User: The target is the N-terminal domain containing protein RsbRD, an RsbT co-antagonist from Desulfovibrionaceae.

Target sequence: MTLAQRIANGKESLVDRWYDLVLATYPGETAKLWRRNSDPFTNPVGQTTHRALAELVDHLLVWSDAQAICTSLDEVVKIRAVQDFTPAKAMAFIFLLKKALREVFAKDLAGGGLDAELAALEARVDNMALMGFDVYVREREKIFRMRVDEFKRTHRMIFRKTGIMCETTDSLVRGGPDEAADADEDLGIKKPQAR

Starting nanobody, numbered sequentially along the chain: QVQLVESGGGLAKPGGSLRLSCVATGTLDFINSMGWYRQAPGKDRELVAEITSRGKTNYADSVKGRFTISRDDAKNAVYLQMSDLKSEDTAVYYCNIDATRDVDGEIEAYDYWGQGTRVTVSS

Modelled complex:
Amino acid sequence: MTLAQRIANGKESLVDRWYDLVLATYPGETAKLWRRNSDPFTNPVGQTTHRALAELVDHLLVWSDAQAICTSLDEVVKIRAVQDFTPAKAMAFIFLLKKALREVFAKDLAGGGLDAELAALEARVDNMALMGFDVYVREREKIFRMRVDEFKRTHRMIFRKTGIMCETTDSLVRGGPDEAADADEDLGIKKPQAR
Amino acid sequence: QVQLVESGGGLAKPGGSLRLSCVATGTLDFINSMGWYRQAPGKDRELVAEITSRGKTNYADSVKGRFTISRDDAKNAVYLQMSDLKSEDTAVYYCNIDATRDVDGEIEAYDYWGQGTRVTVSS
Repeated sequence: MTLAQRIANGKESLVDRWYDLVLATYPGETAKLWRRNSDPFTNPVGQTTHRALAELVDHLLVWSDAQAICTSLDEVVKIRAVQDFTPAKAMAFIFLLKKALREVFAKDLAGGGLDAELAALEARVDNMALMGFDVYVREREKIFRMRVDEFKRTHRMIFRKTGIMCETTDSLVRGGPDEAADADEDLGIKKPQAR
Repeated sequence: QVQLVESGGGLAKPGGSLRLSCVATGTLDFINSMGWYRQAPGKDRELVAEITSRGKTNYADSVKGRFTISRDDAKNAVYLQMSDLKSEDTAVYYCNIDATRDVDGEIEAYDYWGQGTRVTVSS
């Protein structure tokens, strides 16, 4: 039986342990509350995190679609990017999969003959962390852009915008701010030059 | 030091019941599973029941429907409720904990075993 087959058979145990390790990176009272609350309406962050980790385990085993991996990583990274984590702590959850793998399958690994397979899977985790870095930078750029846009709106006029949408494609139509931007040149409000 | 303390064995009649208890003392880092094994005279040790950290149970075919495993995480304890006992259930029953320890970044597997508690089923 291959290590990949053993992981597939024990996927739920692996995901649950990985999830517990990830929760431990949060303040202790938050981690306790999220761990106990499986209700998707009162704990959507925990539910999203657990689902994304399960998807990432599937991607670890079927290493075929970089965009799908990045999409699953983004579900966790976008949550952690808005929290008060250093970049290293925000992304460290990816490396906790290595710890979870070695803990959950310790008995299988102690039997020998799986070291090369484990090394190959852990190399995939390393590449997943590099993808996670790219995803983290993109999420931080979105946050920075939103702060700059909010600063620009605060220095112009109060606007009636409700149409700024969180988007994953470039085809979404924006409302509000573009209409206000057209009025910049009329009176008294001068924008600083970009950069 | 981790030690497993077993109790609850003894003599029972066919159709009777016993409840085995096992309590771990000491510090455990990560417990993969807790379980019960048994060894009848002249036979190899065999799995009876195990329960994972997620609460998923696994039973030997010979005890399904008659035995129930449970755990109490607050006490680091595992229990085996044995019902409808049969003479072939006569054995020494051993508690097992499959755990890991993280020593300076090295994760190592440990099997902890109890001393065994004797169960005898006879008329």

Reply: All structures and binding effects discussed here are computed, and none are measured.

User: The first step is N96->R in the binder's CDR3, where the asparagine has no steady contact with the target. What happens?

Reply: Predicted binding is weaker, and the variant has no reliable placement on the target. Contacts don't explain this, though arginine may add unwelcome positive charge near the target's K107. The starting design remains the running best.

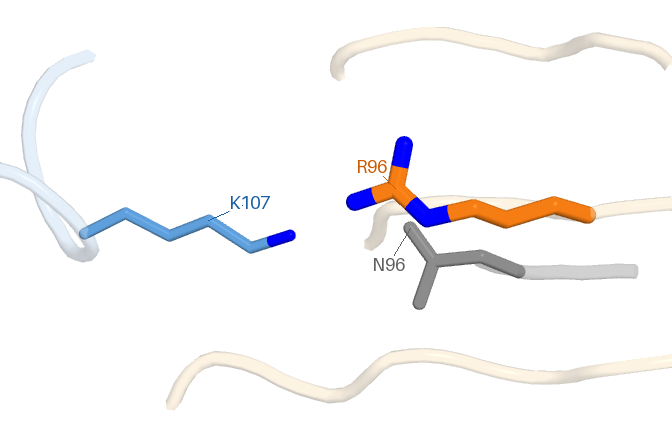
N96->R near the target's K107, with the old side chain gray, the new one orange and target residues blue. These views use one predicted model apiece and draw its polar contacts as dashes; the text counts only contacts that most of the models share.

User: What about F30->T in CDR1? The phenylalanine rests against the target's R17, E103 and V104.

Reply: This is predicted to be damaging, so F30 stays. No dependable complex emerges, probably because threonine is too small to cover the surface under the ring.

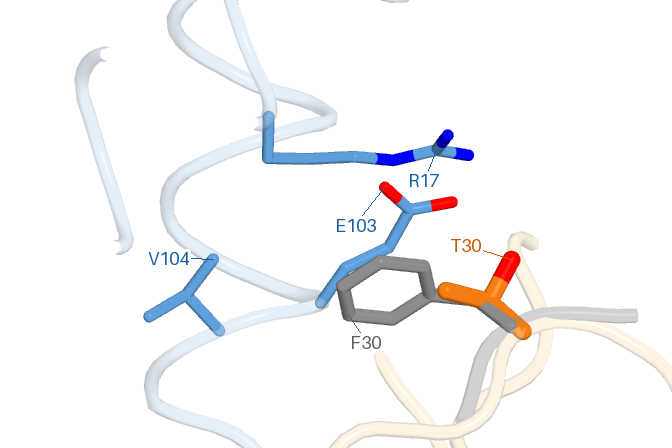
F30->T laid onto the earlier pose, with the target's R17, E103 and V104.

User: In CDR3, I107 lies against the target's K99, R102 and E103. How does I107->Y fare?

Reply: Predicted affinity is lower, and the binding position becomes uncertain. Isoleucine likely fits the nonpolar stems of those charged side chains better than a long, rigid ring does. I107 is kept.

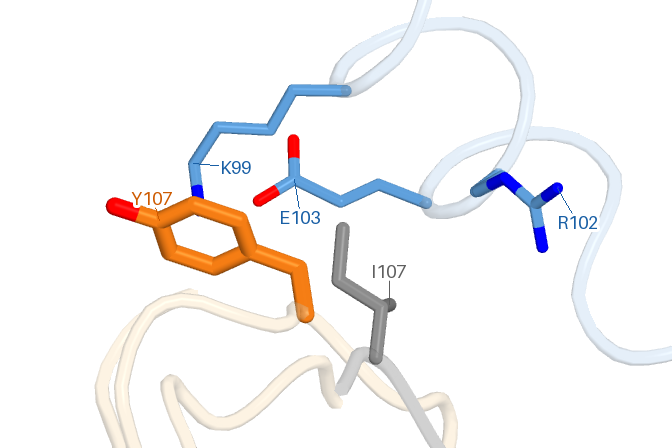
I107->Y overlaid on the earlier pose, with the target's K99, R102 and E103.

User: D111, also in CDR3, forms a salt bridge with the target's K107. What does D111->Q do?

Reply: It gives weaker predicted binding and is dropped. The model finds no convincing arrangement, plausibly because neutral glutamine cannot supply the charge that pairs with the lysine.

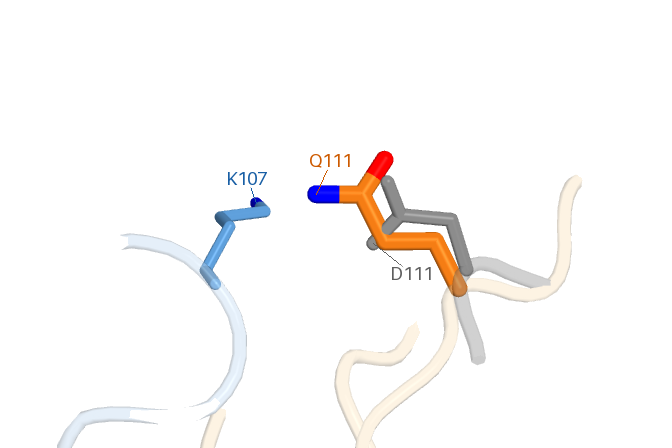
D111->Q placed on the earlier pose, beside the target's K107.

User: And F30->S, replacing the ring that meets the target's R17, E103 and V104?

Reply: The replacement is predicted to be damaging, and the running best is unchanged. Docking is again unreliable. Like threonine, serine is small and polar, and probably leaves this patch uncovered.

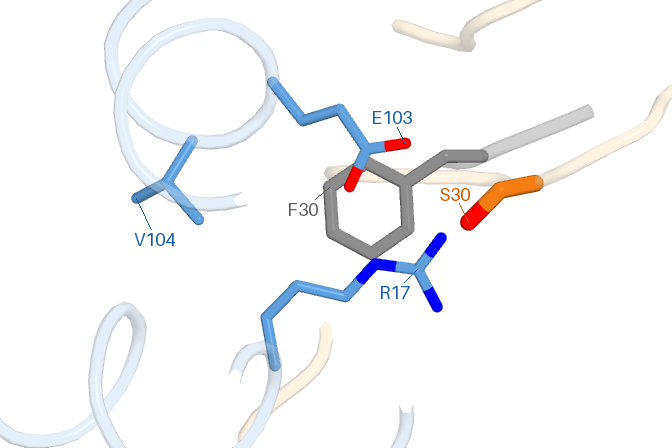
F30->S laid onto the earlier pose, with the target's R17, E103 and V104.

User: How about F30->Y, at that same patch of the target?

Reply: Predicted binding is stronger, making this the running best. Tyrosine contacts the same three residues, so keeping a ring seems to preserve the fit. The contacts don't show what the hydroxyl adds.

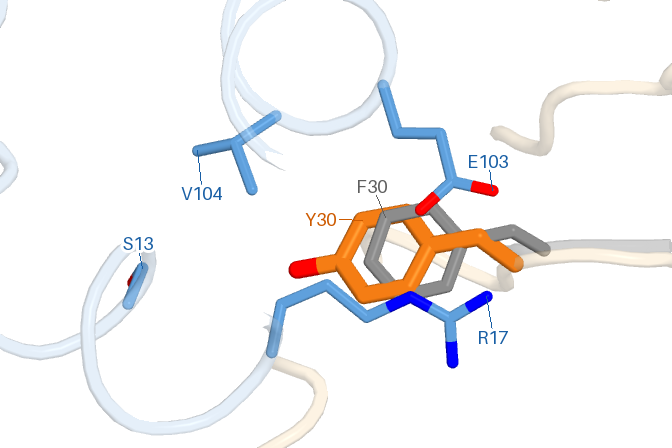
F30->Y with the target's S13, R17, E103 and V104.

User: In the running best, R54 in CDR2 makes a salt bridge with the target's D16. What comes of R54->V?

Reply: It is predicted to be advantageous and is carried forward. Valine gives up the salt bridge and sits against the target's E12 and S13. An exposed ion pair can be worth little in water, and a compact side chain may settle on this helix more readily than flexible arginine.

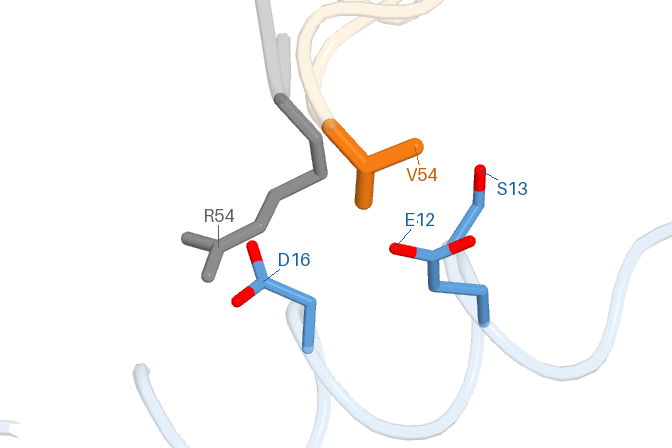
R54->V with the target's E12, S13 and D16.

User: The binder's Y30 now covers the target's R17, E103 and V104. What follows from Y30->A?

Reply: Predicted affinity is much lower, so tyrosine stays. The variant has no trustworthy binding position, presumably because a methyl group replaces so little of the ring's surface.

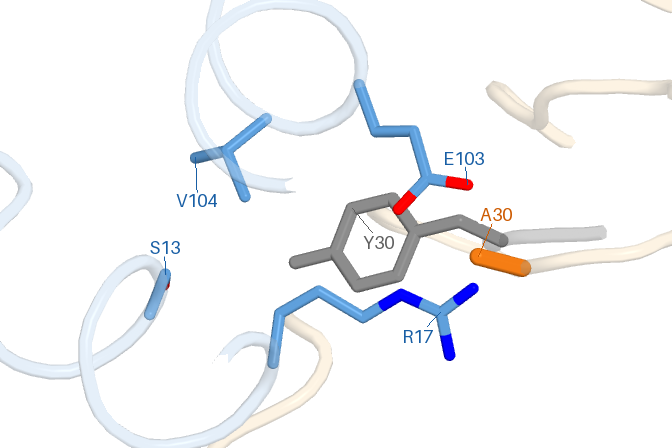
Y30->A overlaid on the earlier pose, with the target's S13, R17, E103 and V104.

User: A109 in CDR3 nestles against the target's A106 and K107. What is the effect of A109->E?

Reply: This is predicted to be severely damaging and is discarded. The complex is no longer well defined. Although glutamate could in principle pair with the lysine, the space may be too tight for a longer, charged side chain.

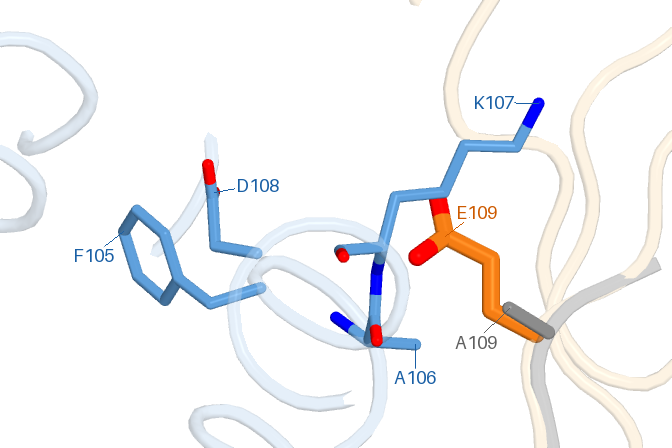
A109->E placed on the earlier pose, with the target's F105, A106, K107 and D108.

User: What if Y30->S replaces the ring lying on the target's R17, E103 and V104?

Reply: Predicted binding is far weaker, and Y30 is retained. No clear placement results. Both residues carry a hydroxyl, which suggests that the ring is what matters.

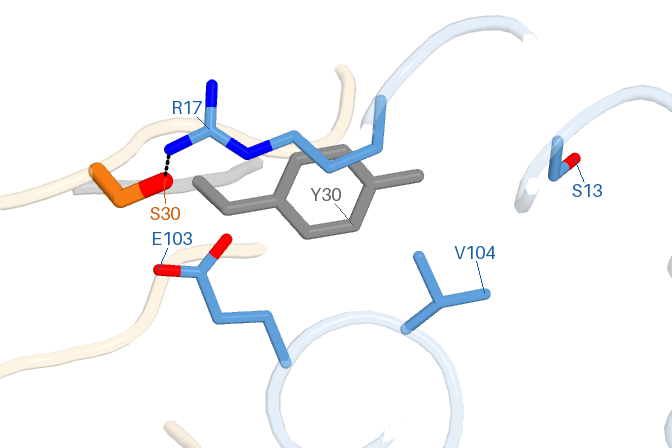
Y30->S with the target's S13, R17, E103 and V104.

User: And Y30->F, at the same three target residues?

Reply: Predicted affinity is higher, so this becomes the running best, with F30 making the same contacts. That reverses the earlier preference, now with V54 present in the binder, and the contacts don't explain why. Either ring appears to suit the site, without a consistent order between them.

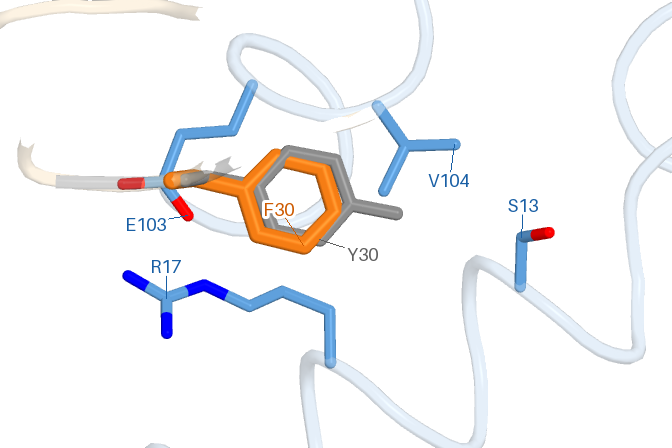
Y30->F with the target's S13, R17, E103 and V104.

User: T52 in CDR2 makes no lasting contact with the target. How does T52->N do?

Reply: The replacement is predicted to be advantageous and joins the running best. Asparagine only grazes the target's S13, too little to explain the gain with any certainty.

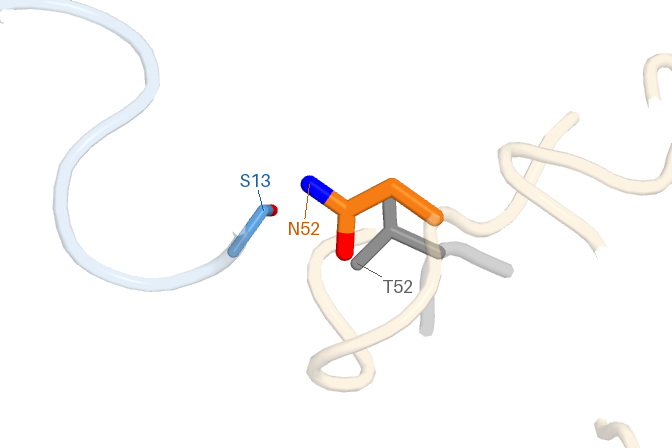
T52->N beside the target's S13.

User: This step combines S53->Y and K56->T in CDR2. S53 brushes the target's S13, and K56 forms a salt bridge with its E12. What is the result?

Reply: Together they give much weaker predicted binding, and neither is kept. The binder's position cannot be reliably modelled. Tyrosine may crowd the helix, or the lost charge pair may matter, but the two effects can't be separated.

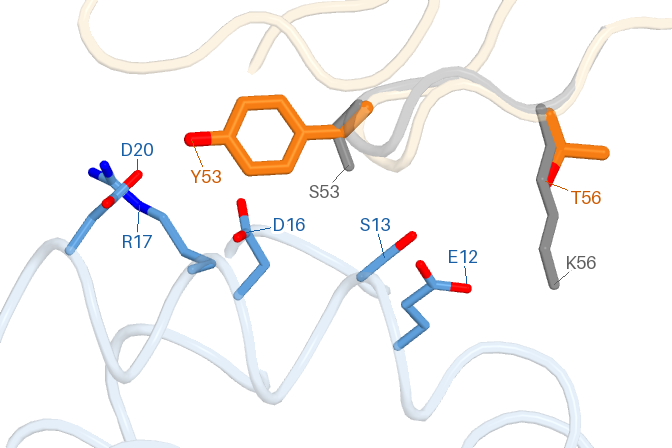
S53->Y and K56->T laid onto the earlier pose, with the target's E12, S13, D16, R17 and D20.

User: T100 in CDR3 leans on the target's E103. What about T100->N?

Reply: Predicted affinity is far lower, so T100 stays. No credible complex appears. Asparagine lacks threonine's branched shape and methyl group, which may be needed to fit against the glutamate or shape the loop.

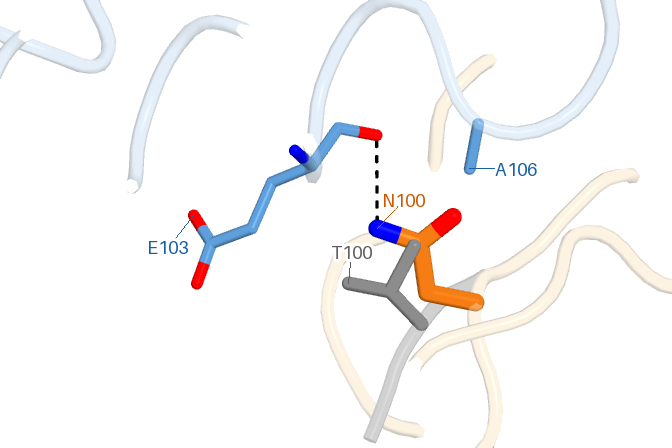
T100->N with the target's E103 and A106.

User: This step pairs N32->R in CDR1 with E108->K in CDR3. N32 hydrogen-bonds to the backbone of the target's V104, while E108 has no steady target contact. How do they fare?

Reply: Predicted binding is stronger, and both enter the running best. R32 hydrogen-bonds to the backbone of the target's E103 and V104 and lies against its K107, despite their like charges. The binder's K108 makes no steady contact. Elsewhere, the binder's A109 gains contact with the target's K107, and the binder's D102 loses its salt bridge to K99. Arginine's reach and extra hydrogen-bond donors may help, but neither replacement can be credited alone.

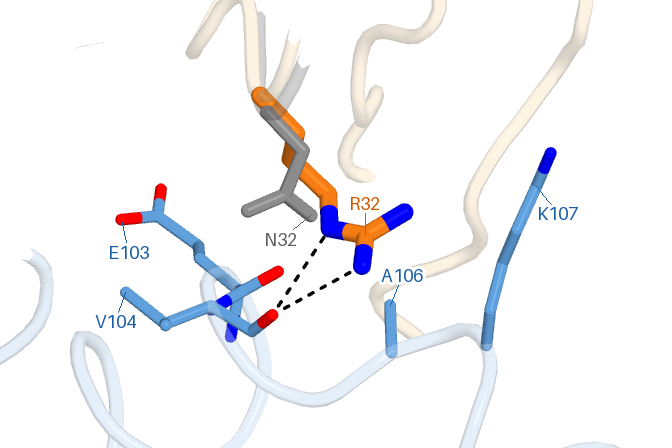
N32->R with the target's E103, V104, A106 and K107.

User: Which design is best overall?

Reply: The one carrying N32->R, T52->N, R54->V and E108->K, with F30 restored. Its predicted binding is much stronger than the starting design's, and its interface is modelled with confidence.

Final sequence: QVQLVESGGGLAKPGGSLRLSCVATGTLDFIRSMGWYRQAPGKDRELVAEINSVGKTNYADSVKGRFTISRDDAKNAVYLQMSDLKSEDTAVYYCNIDATRDVDGEIKAYDYWGQGTRVTVSS

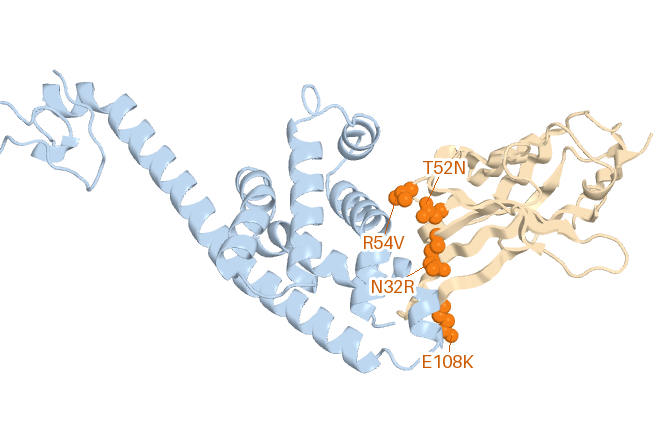
The whole final complex, with the target pale blue, the binder pale orange and side chains that differ from the start as orange spheres.

User: What does this target want from a binder?

Reply: The predictions favor a binder spanning two helical stretches of the target, E12 to R17 and K99 to K107. Binder position 30 needs an aromatic ring over the target's R17, E103 and V104. Although the surface is highly charged, close fit appears important: the binder's T100 rests on E103, its I107 on K99, R102 and E103, and its small A109 on K107. At binder position 54, compact valine is favored over arginine, ending up against the target's E12 and D16.

The target's K107 pairs with the binder's acidic D98 and D111, though only D111 is tested. Binder R32 supplies backbone hydrogen bonds, with support only in combination with K108, and N52 is favored for unclear reasons.

In the binder, the predictions argue against small residues at 30, arginine at 96, asparagine at 100, tyrosine at 107, glutamate at 109, loss of the charge at 111, and S53->Y together with K56->T.